Nanobody variants against the antitoxin GhoS

The target was GhoS, the endoribonuclease antitoxin of a type V toxin-antitoxin system from Enterobacterales: MSDHDLKRYIVTLSYSDESLGDLQSLNSVMVSGGYTTTLHDDEGHSHELGTNSFGIISALEQHEIAEHAAGLADVALHRKAEVKISTLSEFLQAKP

The starting nanobody, numbered sequentially rather than by an antibody scheme, was: QVQLVETGGGLVQPGGSLRLSCTASGFTFSSSIMHWVRQAPGKGLEWLSGISWNSGGTFYADSVKGRFTISRDNAKNTLYLQMNSLQPDDTAVYFCAKVRRVESGYYGLYWGQGTQVTVSS

The two are predicted to dock like this:
Amino acid sequence: MSDHDLKRYIVTLSYSDESLGDLQSLNSVMVSGGYTTTLHDDEGHSHELGTNSFGIISALEQHEIAEHAAGLADVALHRKAEVKISTLSEFLQAKP
Amino acid sequence: QVQLVETGGGLVQPGGSLRLSCTASGFTFSSSIMHWVRQAPGKGLEWLSGISWNSGGTFYADSVKGRFTISRDNAKNTLYLQMNSLQPDDTAVYFCAKVRRVESGYYGLYWGQGTQVTVSS
């Protein structure tokens, strides 16, 4: 087993009373924390992740990514947020 | 009960340095991701930095990258923030924070009372 395998994670946030200001704040804080609004797949194709979804490439475990994102989201939103983690492959198969 | 106590703030001239400490109790510090955030006067919270439980992953906001260094000493249950090249717009109350799980899939933060950093000539 390797603890160093990189994964393409997608973090999707859900929260109440969404406003334009909330969207802008969340985008700014998540990007500041090392997340992106696009990711490339294994074939090199770029994918826009859409509203409230952010990508990161990391060797961290899924629960660590969730805690990293949760800290950023709480700073941006000042309210409870649901944090869902998927791989890029899983995210693309769900086809929002 | 989770307690986070920040120390090390103070008044410093532009270009100066400070080292903040955060002493943790009431949870297993060595298995928690920790964060630093700040709040400037009249402004919202700004996320600054995060660190994985074994220090193998560190994360920085662009505004502090290269100037601030996050570290931890799990034997002392202490989180640190070394701040160099401080400027007046770094003036803020600085908090350390730990994620808490509110419900399945939902998260919030615990944080301390904060420590004041004032950068002024």

All structures and effects on binding were computed predictions, and none was measured.

The first round put isoleucine in place of Val99 and lysine in place of Tyr106, both in the binder's CDR3. Val99 had rested against the target's helical Glu67 and Ala70, and Tyr106 against its Lys80, Ala81 and Glu82. By the model, the variant was less likely to bind than the start. It could not be placed reliably on the target, leaving no contacts to show which mutation was responsible.

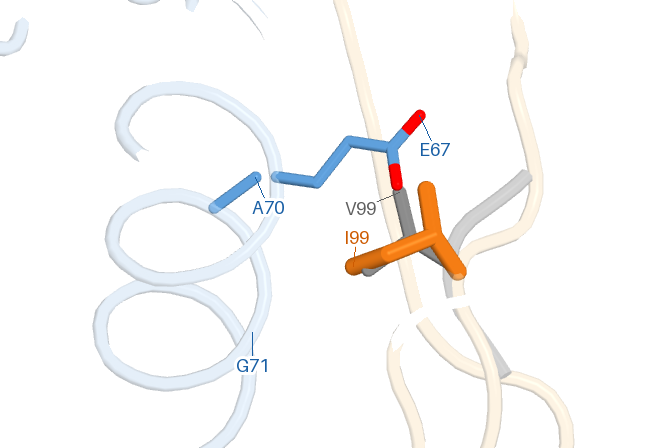
Isoleucine (orange) in place of Val99 (gray), with target Glu67, Ala70 and Gly71 in blue. The close-ups each come from a single predicted structure, whose polar contacts are dashed; the discussion ignores those that don't recur across predictions.

The second round paired lysine in place of Tyr106 with asparagine in place of Gly105, whose backbone had hydrogen-bonded to that of target Val83. The predicted likelihood of binding was about the same, and the start was retained. Asn105 kept the backbone bond and touched target Glu82, while Lys106 met only Lys80, and binder Arg101 lost its salt bridge to Glu67. Tolerance of lysine here cast suspicion on the earlier Ile99, although Asn105 might have compensated.

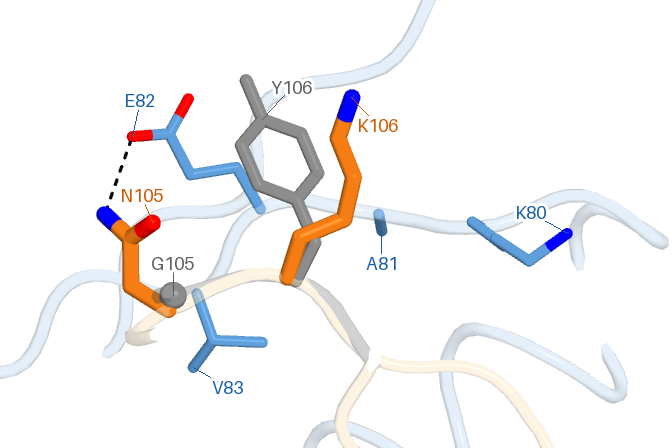
Lysine in place of Tyr106 and asparagine in place of Gly105, beside target Lys80, Ala81, Glu82 and Val83.

In the third round, CDR1 received phenylalanine in place of Ile33, which had contacted target Glu64 and Glu67. The model judged this variant far more likely to bind, and it became the best design so far. Phe33 lay against target Glu67 and His68, with a backbone hydrogen bond to Glu67. Binder Trp53 gained a backbone hydrogen bond to Glu64, and binder Leu109 reached Gly71. The flat ring probably fitted the helix surface better than a branched side chain.

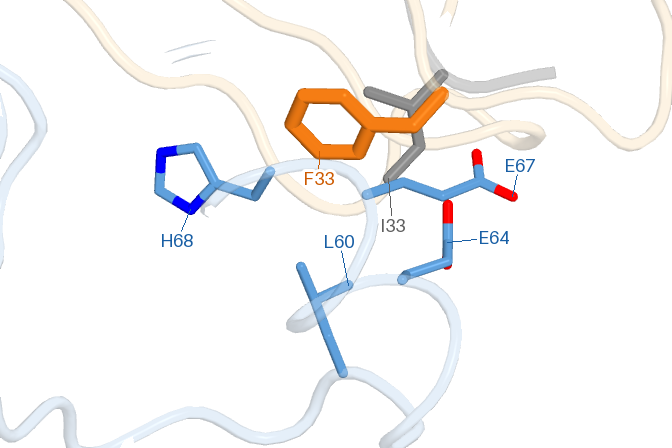
Phenylalanine in place of Ile33, with target Leu60, Glu64, Glu67 and His68.

The fourth round tested phenylalanine in place of Val99, the CDR3 residue over target Glu67 and Ala70. Binding became far less likely, by the model, than for the best design so far. Phe99 touched only Glu67, and binder His35 lost contact with target Gly71, suggesting that the ring was too bulky for this close approach to the helix.

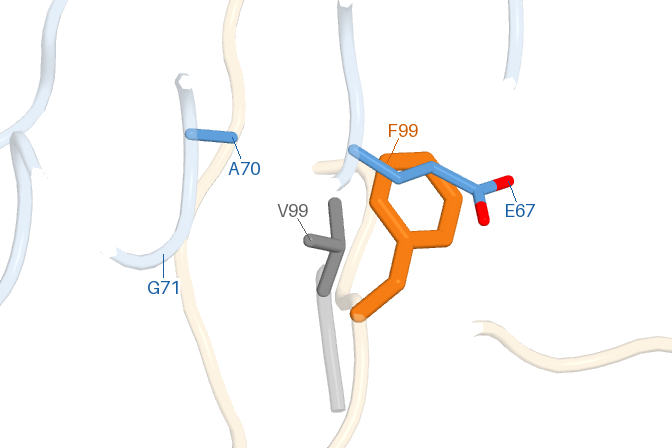
Phenylalanine in place of Val99, with target Glu67, Ala70 and Gly71.

Tryptophan in place of Val99 followed in the fifth round, again altering the contact with target Glu67 and Ala70. This variant was predicted to be far less likely to bind. Trp99 kept only Glu67, and binder Tyr107 lost its backbone pairing with target Ala81. The large indole may have displaced the neighbouring part of CDR3.

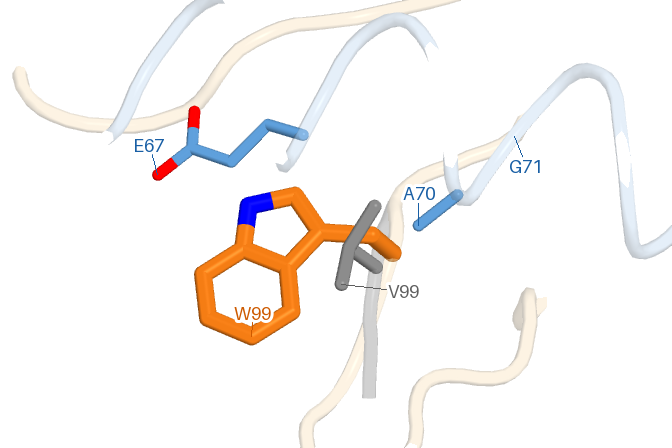
Tryptophan in place of Val99, near target Glu67, Ala70 and Gly71.

The sixth round combined tyrosine in place of Val99 with tyrosine in place of Glu103, a CDR3 residue that had formed a salt bridge with target Lys80. The model rated the pair far less likely to bind. Tyr99 retained both of valine's partners, Glu67 and Ala70, whereas Tyr103 found no lasting contact. Crowding at position 99 would fit the earlier rounds, but the lost salt bridge could also have contributed.

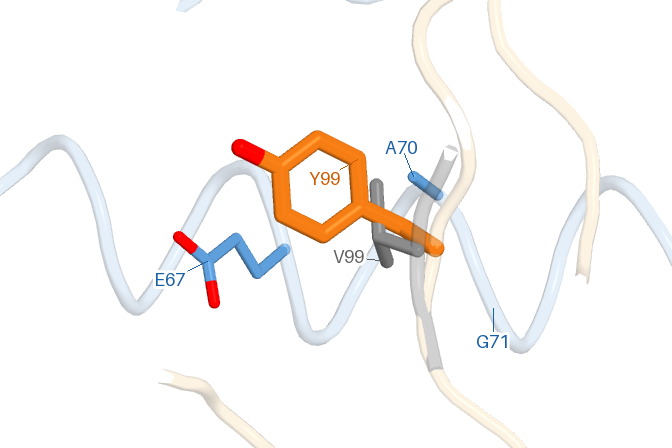
Tyrosine in place of Val99, beside target Glu67, Ala70 and Gly71.

The seventh round introduced tryptophan in place of Phe33, whose ring had covered target Glu67 and His68. The result was less likely to bind, by the model. Trp33 preserved those contacts and extended to target Leu60 and Glu64, but binder Trp53 lost its backbone hydrogen bond to Glu64. The broader ring apparently gained surface at the expense of the adjacent CDR2.

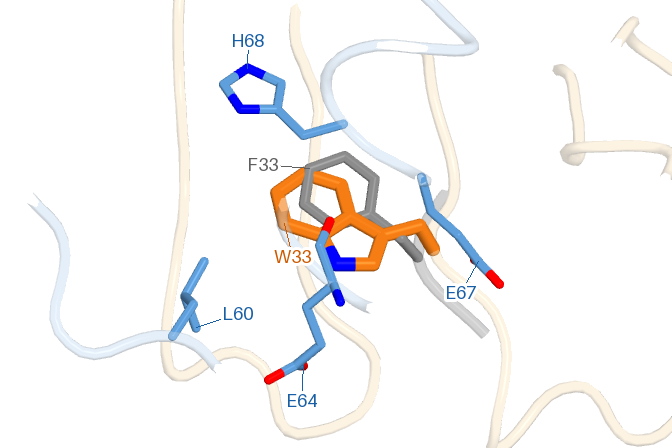
Tryptophan in place of Phe33, with target Leu60, Glu64, Glu67 and His68.

The eighth round put isoleucine in place of both Phe33, on target Glu67 and His68, and CDR3 Arg101, which by then only grazed Glu67. By the model, the double mutant was far less likely to bind. No dependable bound arrangement emerged. Reversing the third round's mutation plausibly explained much of the decline, though the share of Ile101 was not isolated.

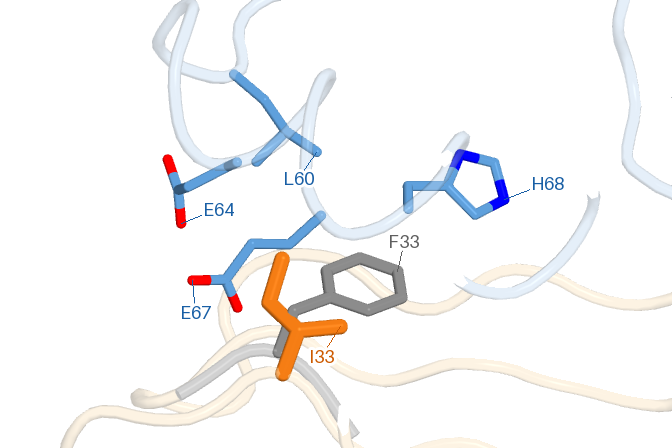
Isoleucine in place of Phe33, with target Leu60, Glu64, Glu67 and His68.

In the ninth round, arginine in place of Ser52 accompanied leucine in place of Arg101. Ser52, in CDR2, had only brushed target Leu60 and Glu64, as Arg101 had Glu67. Binding was computed to be far less likely. Arg52 met both of serine's neighbours and formed a salt bridge with Glu64, while Leu101 had no stable partner. Binder Trp53 exchanged its packing and backbone bond at Glu64 for another hydrogen bond, so arginine may have competed with it for that glutamate.

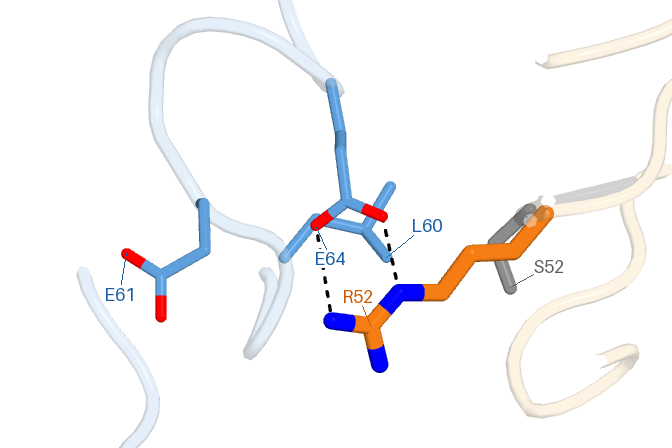
Arginine in place of Ser52, near target Leu60, Glu61 and Glu64.

The tenth round put serine in place of Gly108, a CDR3 residue in marginal contact with target Asp74. The variant was more likely to bind, by the model, and became the best design so far, carrying Phe33 and Ser108. Serine remained just as peripheral to Asp74, so the contacts did not explain the gain. Reduced loop flexibility on replacing glycine was one possibility.

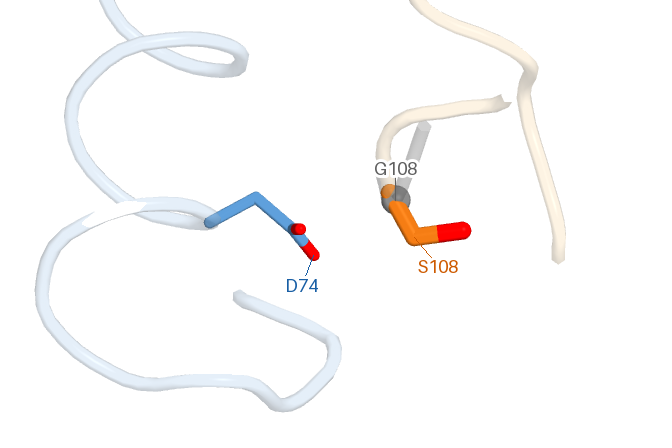
Serine in place of Gly108, beside target Asp74.

The eleventh round combined arginine in place of Ser52, at the edge of target Leu60 and Glu64, with tryptophan in place of Tyr106, which lay along Lys80, Ala81 and Glu82. The model found this design less likely to bind. Trp106 additionally reached target Ser14 and Tyr15, binder Leu45 touched His78, and Arg52 again bridged to Glu64. Binder Trp53 once more lost its packing and backbone bond there, hinting at a cost of arginine, although neither mutation was tested alone.

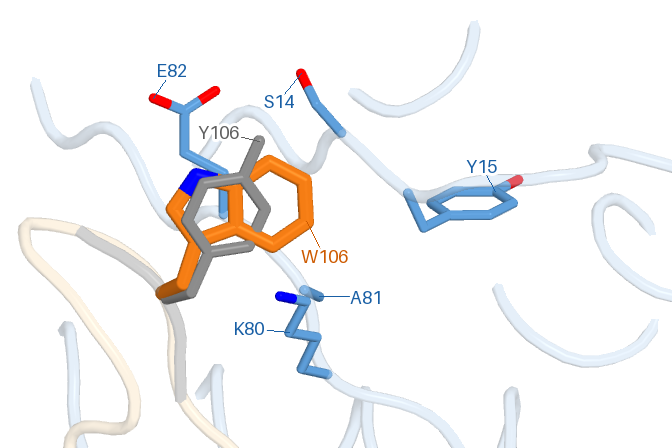
Tryptophan in place of Tyr106, with target Ser14, Tyr15, Lys80, Ala81 and Glu82.

Glycine in place of Leu109, in the twelfth round, removed a CDR3 side chain that had leaned on target Gly71 and Asp74. The modelled likelihood of binding hardly moved, and leucine was kept. The Gly109 backbone and binder Trp111 both hydrogen-bonded to Asp74, and framework Val37 touched target Val75. These contacts may have offset the lost packing.

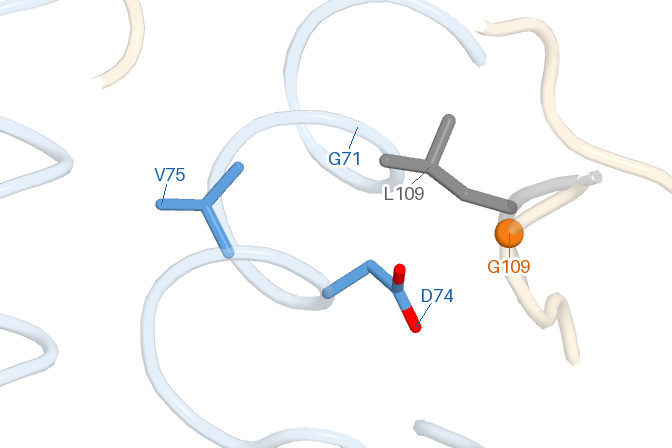
Glycine in place of Leu109, with target Gly71, Asp74 and Val75.

The thirteenth round examined isoleucine in place of Phe33 alone, at the contact with target Glu67 and His68. That single mutation made binding far less likely, by the model. Ile33 kept the backbone bond to Glu67 but traded His68 for Glu64, and binder Trp53 lost its backbone bond to Glu64. This mirrored the third round and supported a role for the ring in seating CDR1 and CDR2 together.

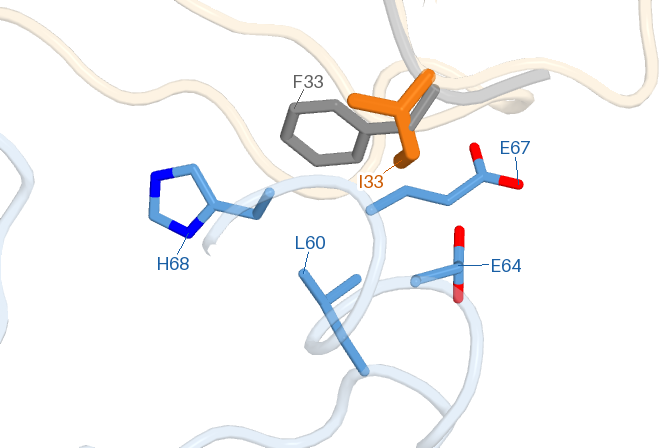
Isoleucine in place of Phe33, beside target Leu60, Glu64, Glu67 and His68.

In the fourteenth round, phenylalanine in place of Tyr106 removed the hydroxyl from the ring lying on target Lys80, Ala81 and Glu82. The model considered the variant about as likely to bind, and tyrosine stayed. Phe106 touched the same residues, implying that the hydroxyl contributed little in this design.

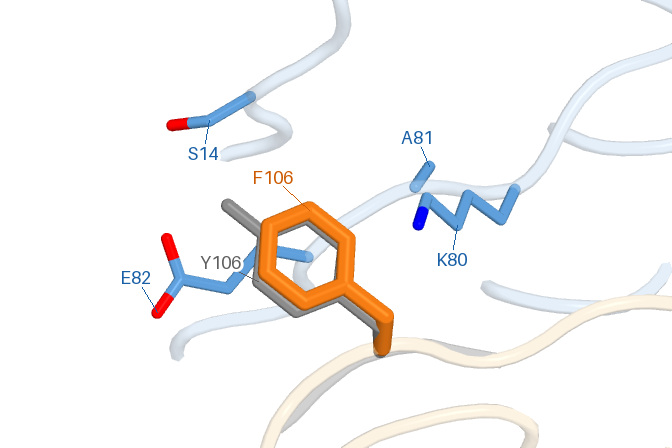
Phenylalanine in place of Tyr106, with target Ser14, Lys80, Ala81 and Glu82.

The fifteenth round put asparagine in place of Phe33 and glutamine in place of Tyr106, replacing the rings on target Glu67 and His68 and on Lys80 to Glu82, respectively. By the model, this variant was far less likely to bind. Its position on the target was too uncertain to assign contacts. Loss of Phe33 was the likelier cause, given that position's sensitivity, but Gln106 could not be excluded.

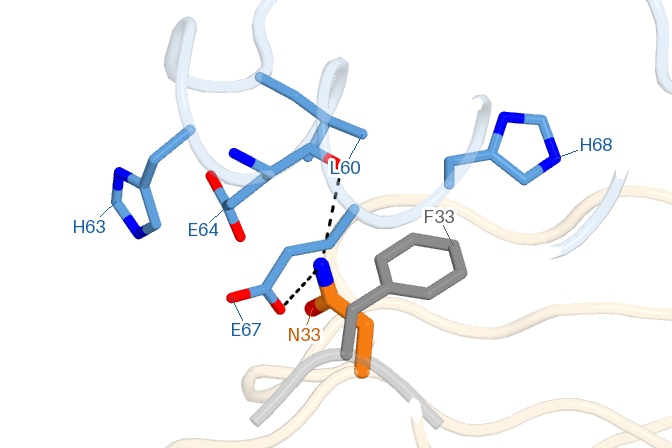
Asparagine in place of Phe33, near target Leu60, His63, Glu64, Glu67 and His68.

The sixteenth round tested glutamine in place of Leu109, next to target Gly71 and Asp74. Binding was predicted to be about equally likely, and the mutation was not carried forward. Gln109 retained only Asp74. Binder Tyr107 gained target Ala66 but lost its backbone bond to Ala81, and binder Val102 left Lys80. As with glycine, the result suggested that position 109 did not require a hydrophobic side chain.

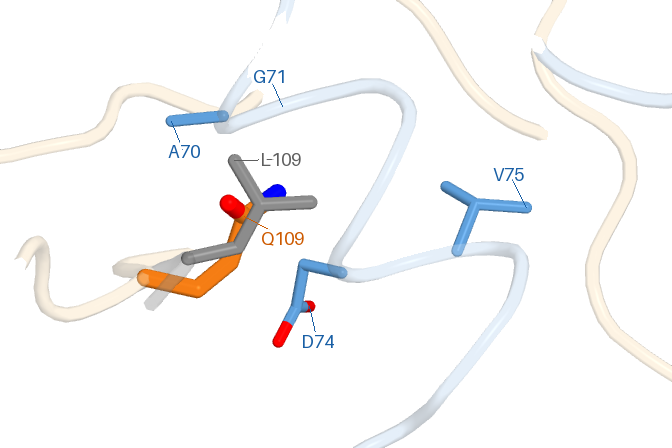
Glutamine in place of Leu109, with target Ala70, Gly71, Asp74 and Val75.

The seventeenth round combined asparagine in place of Trp53 with aspartate in place of Val102. In CDR2, Trp53 had held target Glu64 through packing and a backbone hydrogen bond, while Val102 in CDR3 had touched target Lys80. The model rated the pair more likely to bind, and both mutations were kept. Asn53 preserved both interactions with Glu64. Asp102 formed a salt bridge with Lys80 as binder Glu103 lost its own, and binder Gly105 lost its backbone bond to Val83. A better placed negative charge or a smaller residue beside Glu64 could have helped, but their effects were not separated.

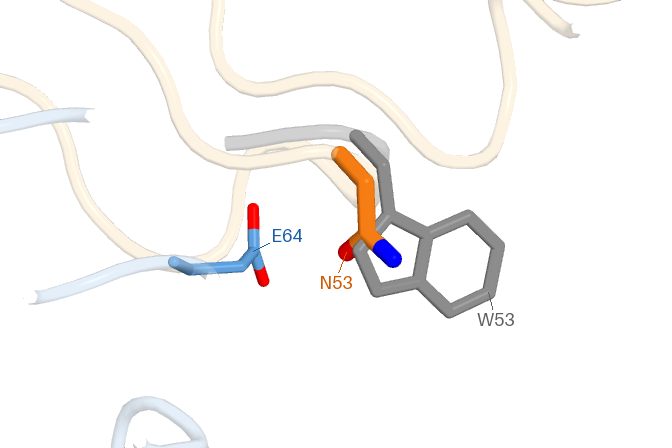
Asparagine in place of Trp53, beside target Glu64.

The best design overall carried Phe33, Asn53, Asp102 and Ser108. Its interface was predicted with confidence, and by the model it was far more likely to bind than the start. Its sequence was: QVQLVETGGGLVQPGGSLRLSCTASGFTFSSSFMHWVRQAPGKGLEWLSGISNNSGGTFYADSVKGRFTISRDNAKNTLYLQMNSLQPDDTAVYFCAKVRRDESGYYSLYWGQGTQVTVSS

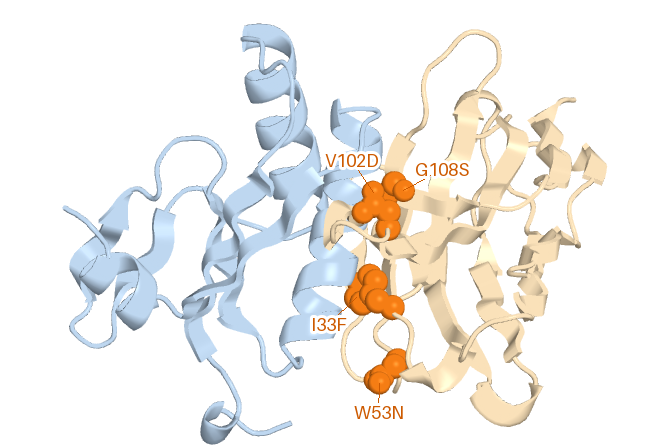
The final complex, with the target in pale blue, the binder in pale orange and the side chains that differ from the start as orange spheres.

Taken together, the predictions favored a binder that fitted closely against the target helix from Glu64 to Val75 while running CDR3 alongside Lys80 to Val83. The clearest preference was for phenylalanine at binder position 33, over target Glu67 and His68, where isoleucine did far worse and tryptophan also fell short. At binder position 99 they favored compact valine against Glu67 and Ala70. Binder His35, Trp47, Phe59 and Tyr107 also lined the interface, the last pairing its backbone with target Ala81, but none was varied.

The predictions further favored serine over glycine at binder position 108, and Asn53 beside target Glu64 jointly with an acidic residue at 102 facing target Lys80. Position 106 accepted tyrosine or phenylalanine, and even lysine alongside Asn105, while position 109 tolerated glycine and glutamine. They argued against replacing Phe33, against aromatic bulk at 99 and, less certainly, against arginine at 52, whose new salt bridge came with the loss of a neighbour's contacts.